Variants of an antibody Fv against a DUF1737 domain-containing protein

A lone proline, set among aspartates and glutamates in a loop, marks the binding site on this DUF1737 domain-containing protein. The loop runs into a helix bearing both hydrophobic and charged side chains, and a strand and another helix bring basic residues to the site.

Target sequence: MKLYRYLTGPDDSAFCARVTKALNHGWELYEAPTMTFNGTHVIVGQAICKTIDENYDPEMDILDVLKNNA

Starting Fv: VH: EVQLVESGGGLVKPGGSLRLSCAASGFTLSRFDMHWVRQTPEKRLEWVATILSYKGRTYFPDSVKGRFTISRDNAKNSLYLQMNSLRAEDTAVYYCARLSVNIYAENHDENHVWGQGTTVTVSS VL: DIVMTQTPLSLSVTPGQPASISCKSSQRVIDHDNVNWLNWYLQKPGQSPQLLIYYGTNRFSGVPDRFSGSGSGTDFTLKISRVEAEDVGVYYCMQMWEYPYTFGGGTKVEIK

Predicted structure:
Amino acid sequence: MKLYRYLTGPDDSAFCARVTKALNHGWELYEAPTMTFNGTHVIVGQAICKTIDENYDPEMDILDVLKNNA
Amino acid sequence: EVQLVESGGGLVKPGGSLRLSCAASGFTLSRFDMHWVRQTPEKRLEWVATILSYKGRTYFPDSVKGRFTISRDNAKNSLYLQMNSLRAEDTAVYYCARLSVNIYAENHDENHVWGQGTTVTVSS
Amino acid sequence: DIVMTQTPLSLSVTPGQPASISCKSSQRVIDHDNVNWLNWYLQKPGQSPQLLIYYGTNRFSGVPDRFSGSGSGTDFTLKISRVEAEDVGVYYCMQMWEYPYTFGGGTKVEIK
């Protein structure tokens, strides 16, 4: 099955560290990064995807699956 | 209706062994992460074992690691806790539980369940 | 290990009055997607624990709206807007972020 995460946060080195960690744990970048201004701060986003060796099941506890494959 | 029923509790001497069983109905047990939680006589709740749906990985706290094992039998839709080298501090009510809630499933309202518990007493 | 500290240890509440229970974790229980891995349970006398709140703020199916969860990271609160006789029991918080999973020590709620 395919896992999806949309990482968001401030445009800082901590966000880059989160993306770097994900890339080294089997995640791949999906599409271009995003950026917006929320009226106070710049917010960046990056979608990431990962394939795991399990069949998708609509009754899965998907937050547990994401946690266990972080 | 989703239900968990524990069995196999009893009185055992220190150093002894017990095998607890948990029969699941209303859902396929192997599709979900499953847990054992115990409640001590002082009413403290302690997590004691997890088996993941994903690859059947198992986890334990240090207090029981190496003494307890968790397993499942998919044909019987049942969860087991094998407890070896039992100690007085293992005296508790043992619950099997499905602790997570899938808020994104269309039929998620019965996703969380605890059994009624089975009592284990370890004394001389 | 993440230590979960509940306060107070007990509450004696006049029916219809509010109650508030605090749960503090020794480490953050929020993931990188801002999900708080914190549950609240009620154990009524003679019963198994039952889920009230999951992921810090979400009411479980069938839980009355007088129960609400709030907080994030390390500081969580369960509020009961108007305590009823059926709310008597022991309340526990639990973190499911990091092994070993750990519970708070419990808060006994009774009617005075």

All structures and binding outcomes here are computed estimates, and none has been measured. Binder residues carry H: for the heavy chain or L: for the light chain, while target residues have no prefix. Numbering is sequential along each chain. Each mutant is made from, and compared with, the best design so far, called the baseline.

Mutant 1. H:tyrosine 104 to leucine is predicted to perform worse against the target than the baseline. The tyrosine, in CDR-H3, lies against Ile62 and Leu63 on the target helix. The mutant cannot be placed reliably, so its contacts are unknown, but leucine may be too small to cover this hydrophobic patch as the ring does. Tyrosine stays.

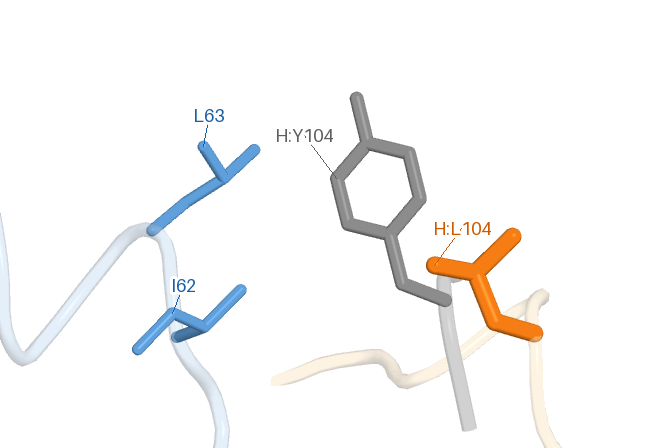
H:tyrosine 104 (gray) to leucine (orange), overlaid on the baseline pose, with target Ile62 and Leu63 in blue. Here and below, any dashes link polar atoms that lie close in one sampled model; the discussion ignores those that don't recur across predictions.

Mutant 2. H:asparagine 102 to valine, together with L:tyrosine 55 to histidine, is expected to weaken binding. In the baseline, H:Asn102 of CDR-H3 hydrogen-bonds to the backbone of Glu59 and Met60, and through its own backbone to Asp61. L:Tyr55 of CDR-L2 rests on Leu63. Valine has no polar side chain and histidine offers a smaller, more polar ring, so either could be responsible. No dependable structure emerges, and neither swap is kept.

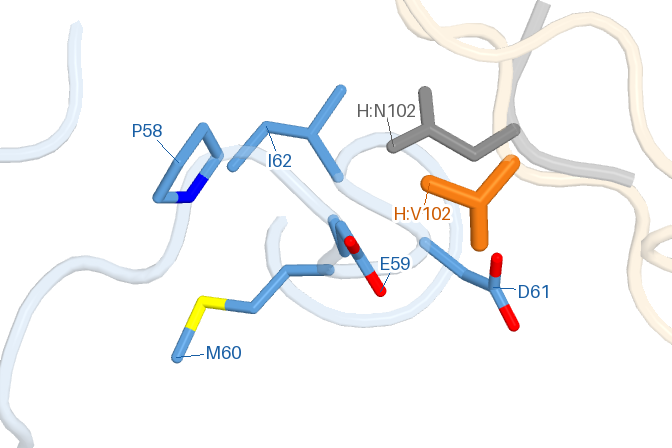
H:asparagine 102 to valine, overlaid on the baseline pose, with target Pro58 through Ile62.

Mutant 3. H:leucine 52 to tyrosine brings no predicted gain or loss. The leucine, in CDR-H2, sits against Asn68. Tyrosine keeps that contact and adds a hydrogen bond, while H:Tyr54 gains contact with Asp53. The new bond may merely replace one to water. The baseline is unchanged.

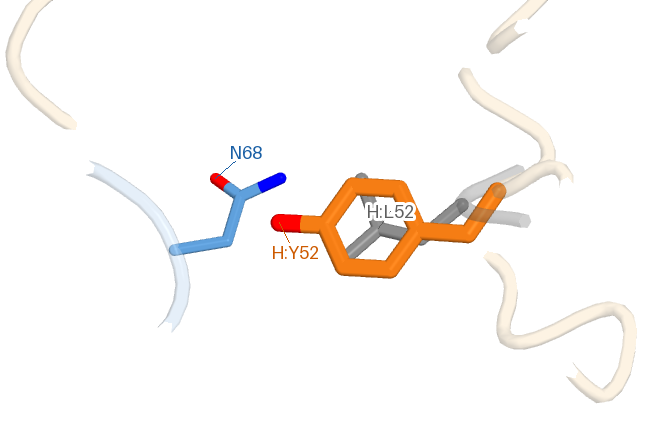
H:leucine 52 to tyrosine, with target Asn68.

Mutant 4. The modelled effect of H:serine 100 to threonine on binding is negative. This CDR-H3 serine hydrogen-bonds to Asp64. Threonine retains a hydroxyl, so its extra methyl may crowd the site or turn the hydroxyl away, though the mutant's pose is too uncertain to confirm this. Serine stays.

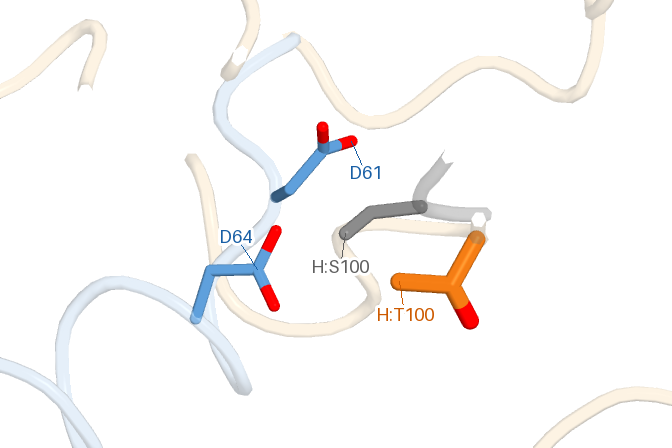
H:serine 100 to threonine, overlaid on the baseline pose, with target Asp61 and Asp64.

Mutant 5. With H:phenylalanine 32 to arginine and L:tryptophan 97 to leucine, the Fv is predicted to outperform the baseline. The CDR-H1 phenylalanine lies against the acidic Glu59 and Asp61, whereas arginine forms a salt bridge with Glu59 and a hydrogen bond to its backbone. H:Asn102 also gains a bond to the Asp61 backbone. In CDR-L3, leucine only grazes Lys67, where tryptophan made full contact. Better charge matching is a plausible cause, but neither swap is tested alone. Both enter the baseline.

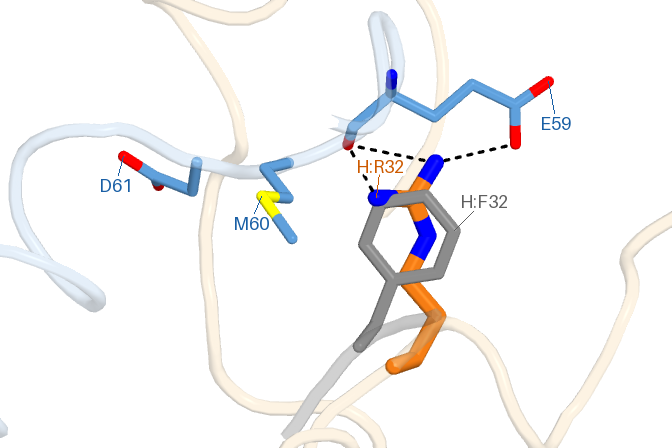
H:phenylalanine 32 to arginine, with target Glu59, Met60 and Asp61.

Mutant 6. H:arginine 31 to glycine is expected to leave binding about the same. This CDR-H1 position gives up salt bridges with Asp57 and Glu59 for a backbone hydrogen bond to Asp57. New contacts elsewhere may compensate: H:Arg98 pairs with Asp61, H:Tyr54 bonds to Asn69, and L:His32 bonds to Lys21. The baseline retains arginine.

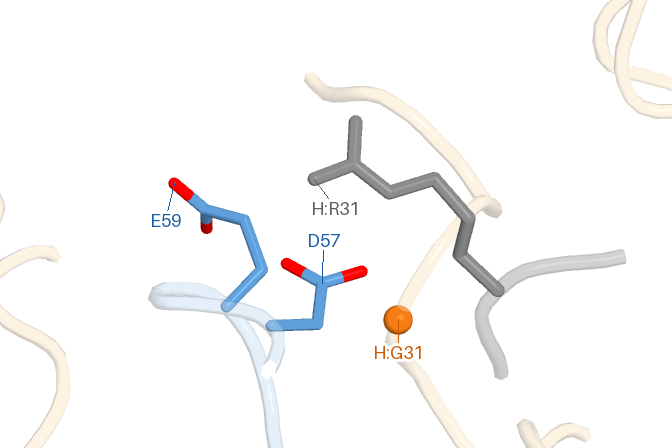
H:arginine 31 to glycine, with target Asp57 and Glu59.

Mutant 7. L:methionine 96 to arginine is a keeper, with better predicted binding. The methionine, in CDR-L3, contributes only a backbone hydrogen bond to Lys67. Arginine preserves it and adds a salt bridge with Asp64. That pairing appears to outweigh both the nearby positive charge of Lys67 and the loss of the bond from H:Ser100 to Asp64.

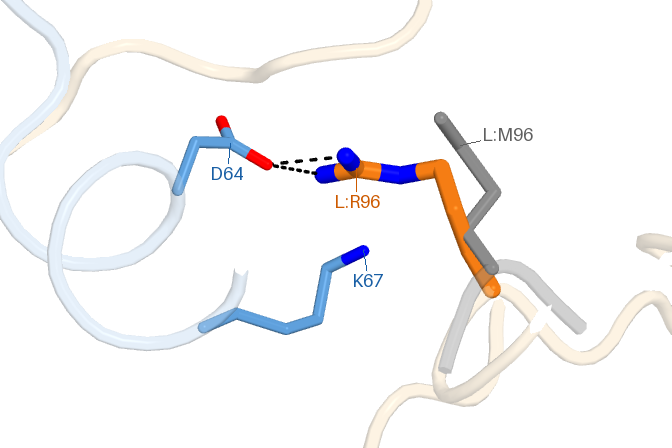
L:methionine 96 to arginine, with target Asp64 and Lys67.

Mutant 8. The computed effect of L:histidine 32 to aspartate on binding is positive. This CDR-L1 position faces the basic part of the site, which probably explains why an acid suits it. The histidine's side-chain contacts with Arg18 give way to a salt bridge with Lys21, and the backbone bond to Arg18 remains. CDR-H3 contacts also shift: H:Ser100 bonds to Asp61 and Asp64, and H:Asn107 to the Pro58 backbone, while H:Asn102 loses its bond to Glu59. This mutant becomes the baseline.

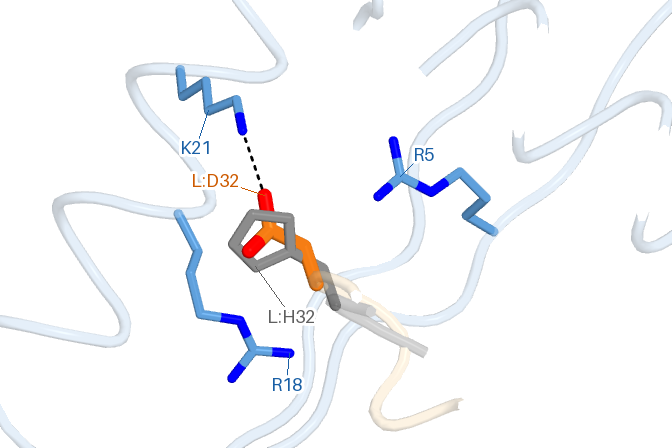
L:histidine 32 to aspartate, with target Arg5, Arg18 and Lys21.

Mutant 9. H:asparagine 107 to tyrosine is predicted to perform on par with the baseline. Both residues make the same backbone-to-backbone hydrogen bond from CDR-H3 to Pro58. The ring also leans on the proline, apparently to little benefit, and the swap is not carried forward.

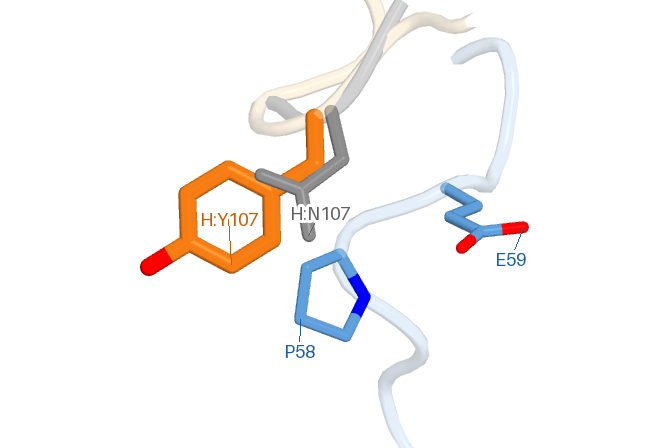
H:asparagine 107 to tyrosine, with target Pro58 and Glu59.

Mutant 10. Combining H:alanine 105 to serine with H:glutamate 106 to valine is expected to weaken binding. In the baseline CDR-H3, the alanine rests on Glu59, while the glutamate hydrogen-bonds to Tyr56 and holds Pro58 through packing and a backbone bond. Their replacements merely brush Glu59, and H:Asn107 loses its bond to Pro58. The lost hold on the proline is a likely cause, although this mutant cannot separate the swaps. Both are dropped.

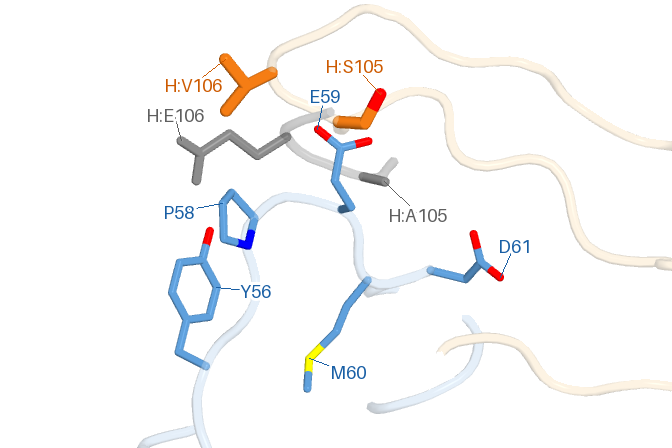
H:alanine 105 to serine and H:glutamate 106 to valine, with target Tyr56 and Pro58 through Asp61.

Mutant 11. H:glutamate 106 to arginine is one to drop, as it is predicted to bind worse. A positive charge might seem suited to an acidic loop, yet arginine finds no stable contact and the links to Tyr56 and Pro58 disappear. So do the bonds from H:Ser100 to Asp64 and from H:Asn102 to Asp61. Local fit seems to matter more here than overall charge.

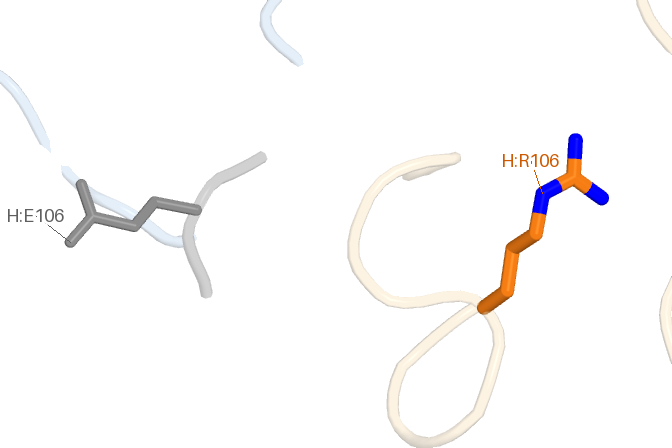
H:glutamate 106 to arginine, with the baseline overlaid on the mutant's pose and no target residue near enough to draw.

Mutant 12. The predicted effect of H:lysine 55 to histidine on binding is neutral. The CDR-H2 lysine forms a salt bridge with Asp53, and histidine instead hydrogen-bonds to that residue's backbone. Either polar contact seems to serve, or neither contributes much. Lysine stays.

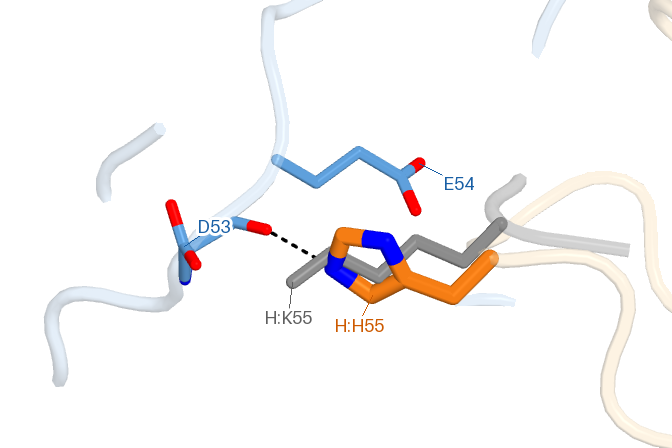
H:lysine 55 to histidine, with target Asp53 and Glu54.

Mutant 13. H:valine 101 to glutamate performs about as well as the baseline in the predictions. Both residues only skim Asp61, so this CDR-H3 side chain probably lies far enough from the target's acids to tolerate a negative charge. The baseline keeps valine.

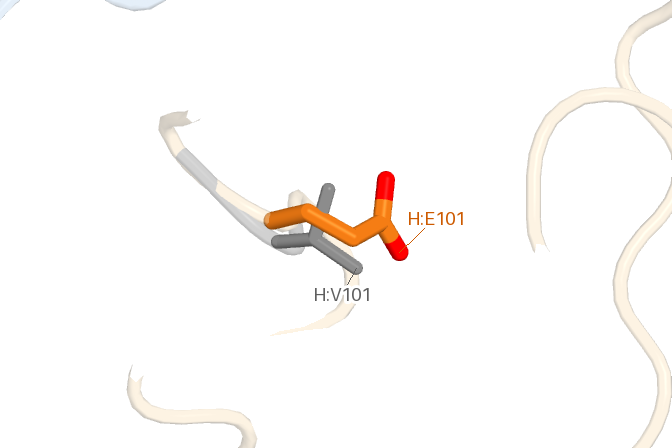
H:valine 101 to glutamate, with no target residue near enough to draw.

Mutant 14. H:glutamate 106 to methionine is expected to weaken binding. Methionine is long and flexible but makes no lasting contact with Tyr56, Pro58 or any other target residue, and H:Ala105 comes away from Glu59. Since an uncharged replacement also fares worse, arginine's charge alone is unlikely to explain mutant 11. Valine, arginine and methionine all lack the carboxylate that bonds to Tyr56 and may steady this stretch of CDR-H3. Glutamate stays.

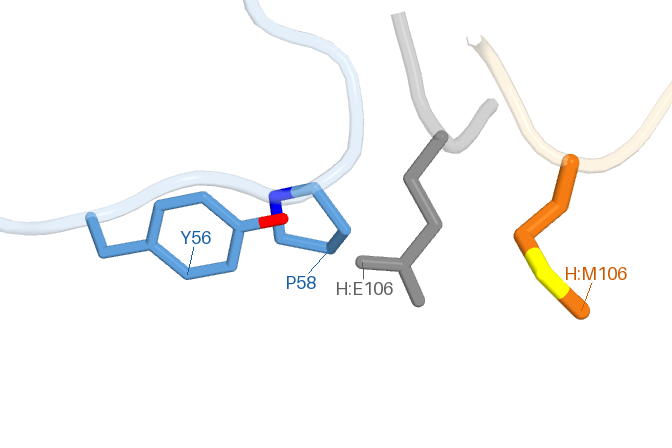
H:glutamate 106 to methionine, with target Tyr56 and Pro58.

Mutant 15. H:aspartate 33 to lysine is discarded, with far worse predicted binding. The CDR-H1 aspartate hardly reaches Asp64 and Asn68, whereas lysine forms a salt bridge with Asp64. However, H:Ser100 loses its hydrogen bonds to Asp61 and Asp64. Lysine may displace the serine and crowd positive charge around an acid already paired with L:Arg96, though the contacts do not fully explain so large a loss.

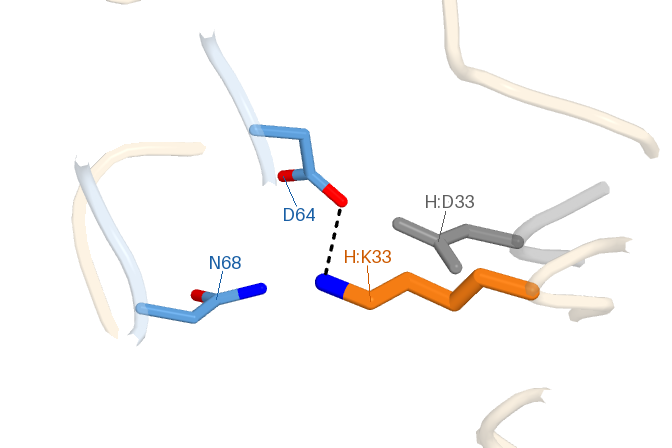
H:aspartate 33 to lysine, with target Asp64 and Asn68.

The best design overall is mutant 8, which carries H:Arg32, L:Asp32, L:Arg96 and L:Leu97. It is predicted to bind far better than the starting Fv, and its interface is modelled with confidence.

Its sequence: VH: EVQLVESGGGLVKPGGSLRLSCAASGFTLSRRDMHWVRQTPEKRLEWVATILSYKGRTYFPDSVKGRFTISRDNAKNSLYLQMNSLRAEDTAVYYCARLSVNIYAENHDENHVWGQGTTVTVSS VL: DIVMTQTPLSLSVTPGQPASISCKSSQRVIDDDNVNWLNWYLQKPGQSPQLLIYYGTNRFSGVPDRFSGSGSGTDFTLKISRVEAEDVGVYYCMQRLEYPYTFGGGTKVEIK

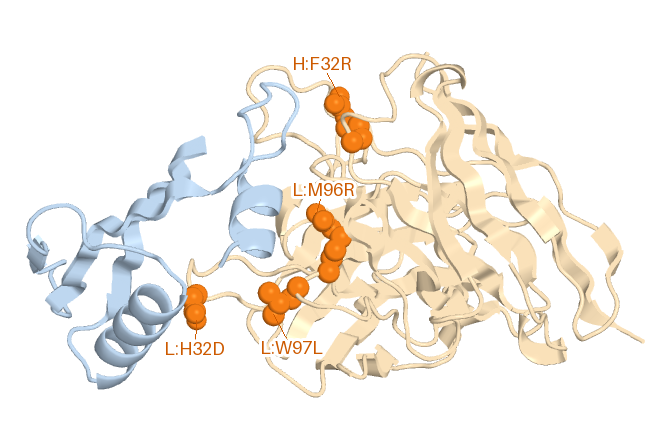
The whole final complex, with the target in pale blue, the binder in pale orange and side chains that differ from the start as orange spheres.

For this target, the predictions favor matching charge patch by patch. Arginines at H:32 and L:96 meet Glu59 and Asp64, although the former is assessed only alongside L:Leu97, and aspartates at L:32 and L:33 meet Lys21 and Arg5. In CDR-H3 they favor a small hydroxyl side chain at H:100 for Asp61 and Asp64, glutamate at H:106 for Tyr56 and Pro58, and tyrosine at H:104 over Leu63, which L:Trp37 and L:Tyr55 also cover. H:Asn102 and L:Tyr55 look worth keeping, on the evidence of a joint swap. Positions H:31, H:52, H:55, H:101 and H:107 tolerate the replacements tried, without gain. The predictions argue against threonine at H:100, leucine at H:104, removing the acid at H:106 and, above all, lysine at H:33, where a new salt bridge comes with the loss of existing hydrogen bonds.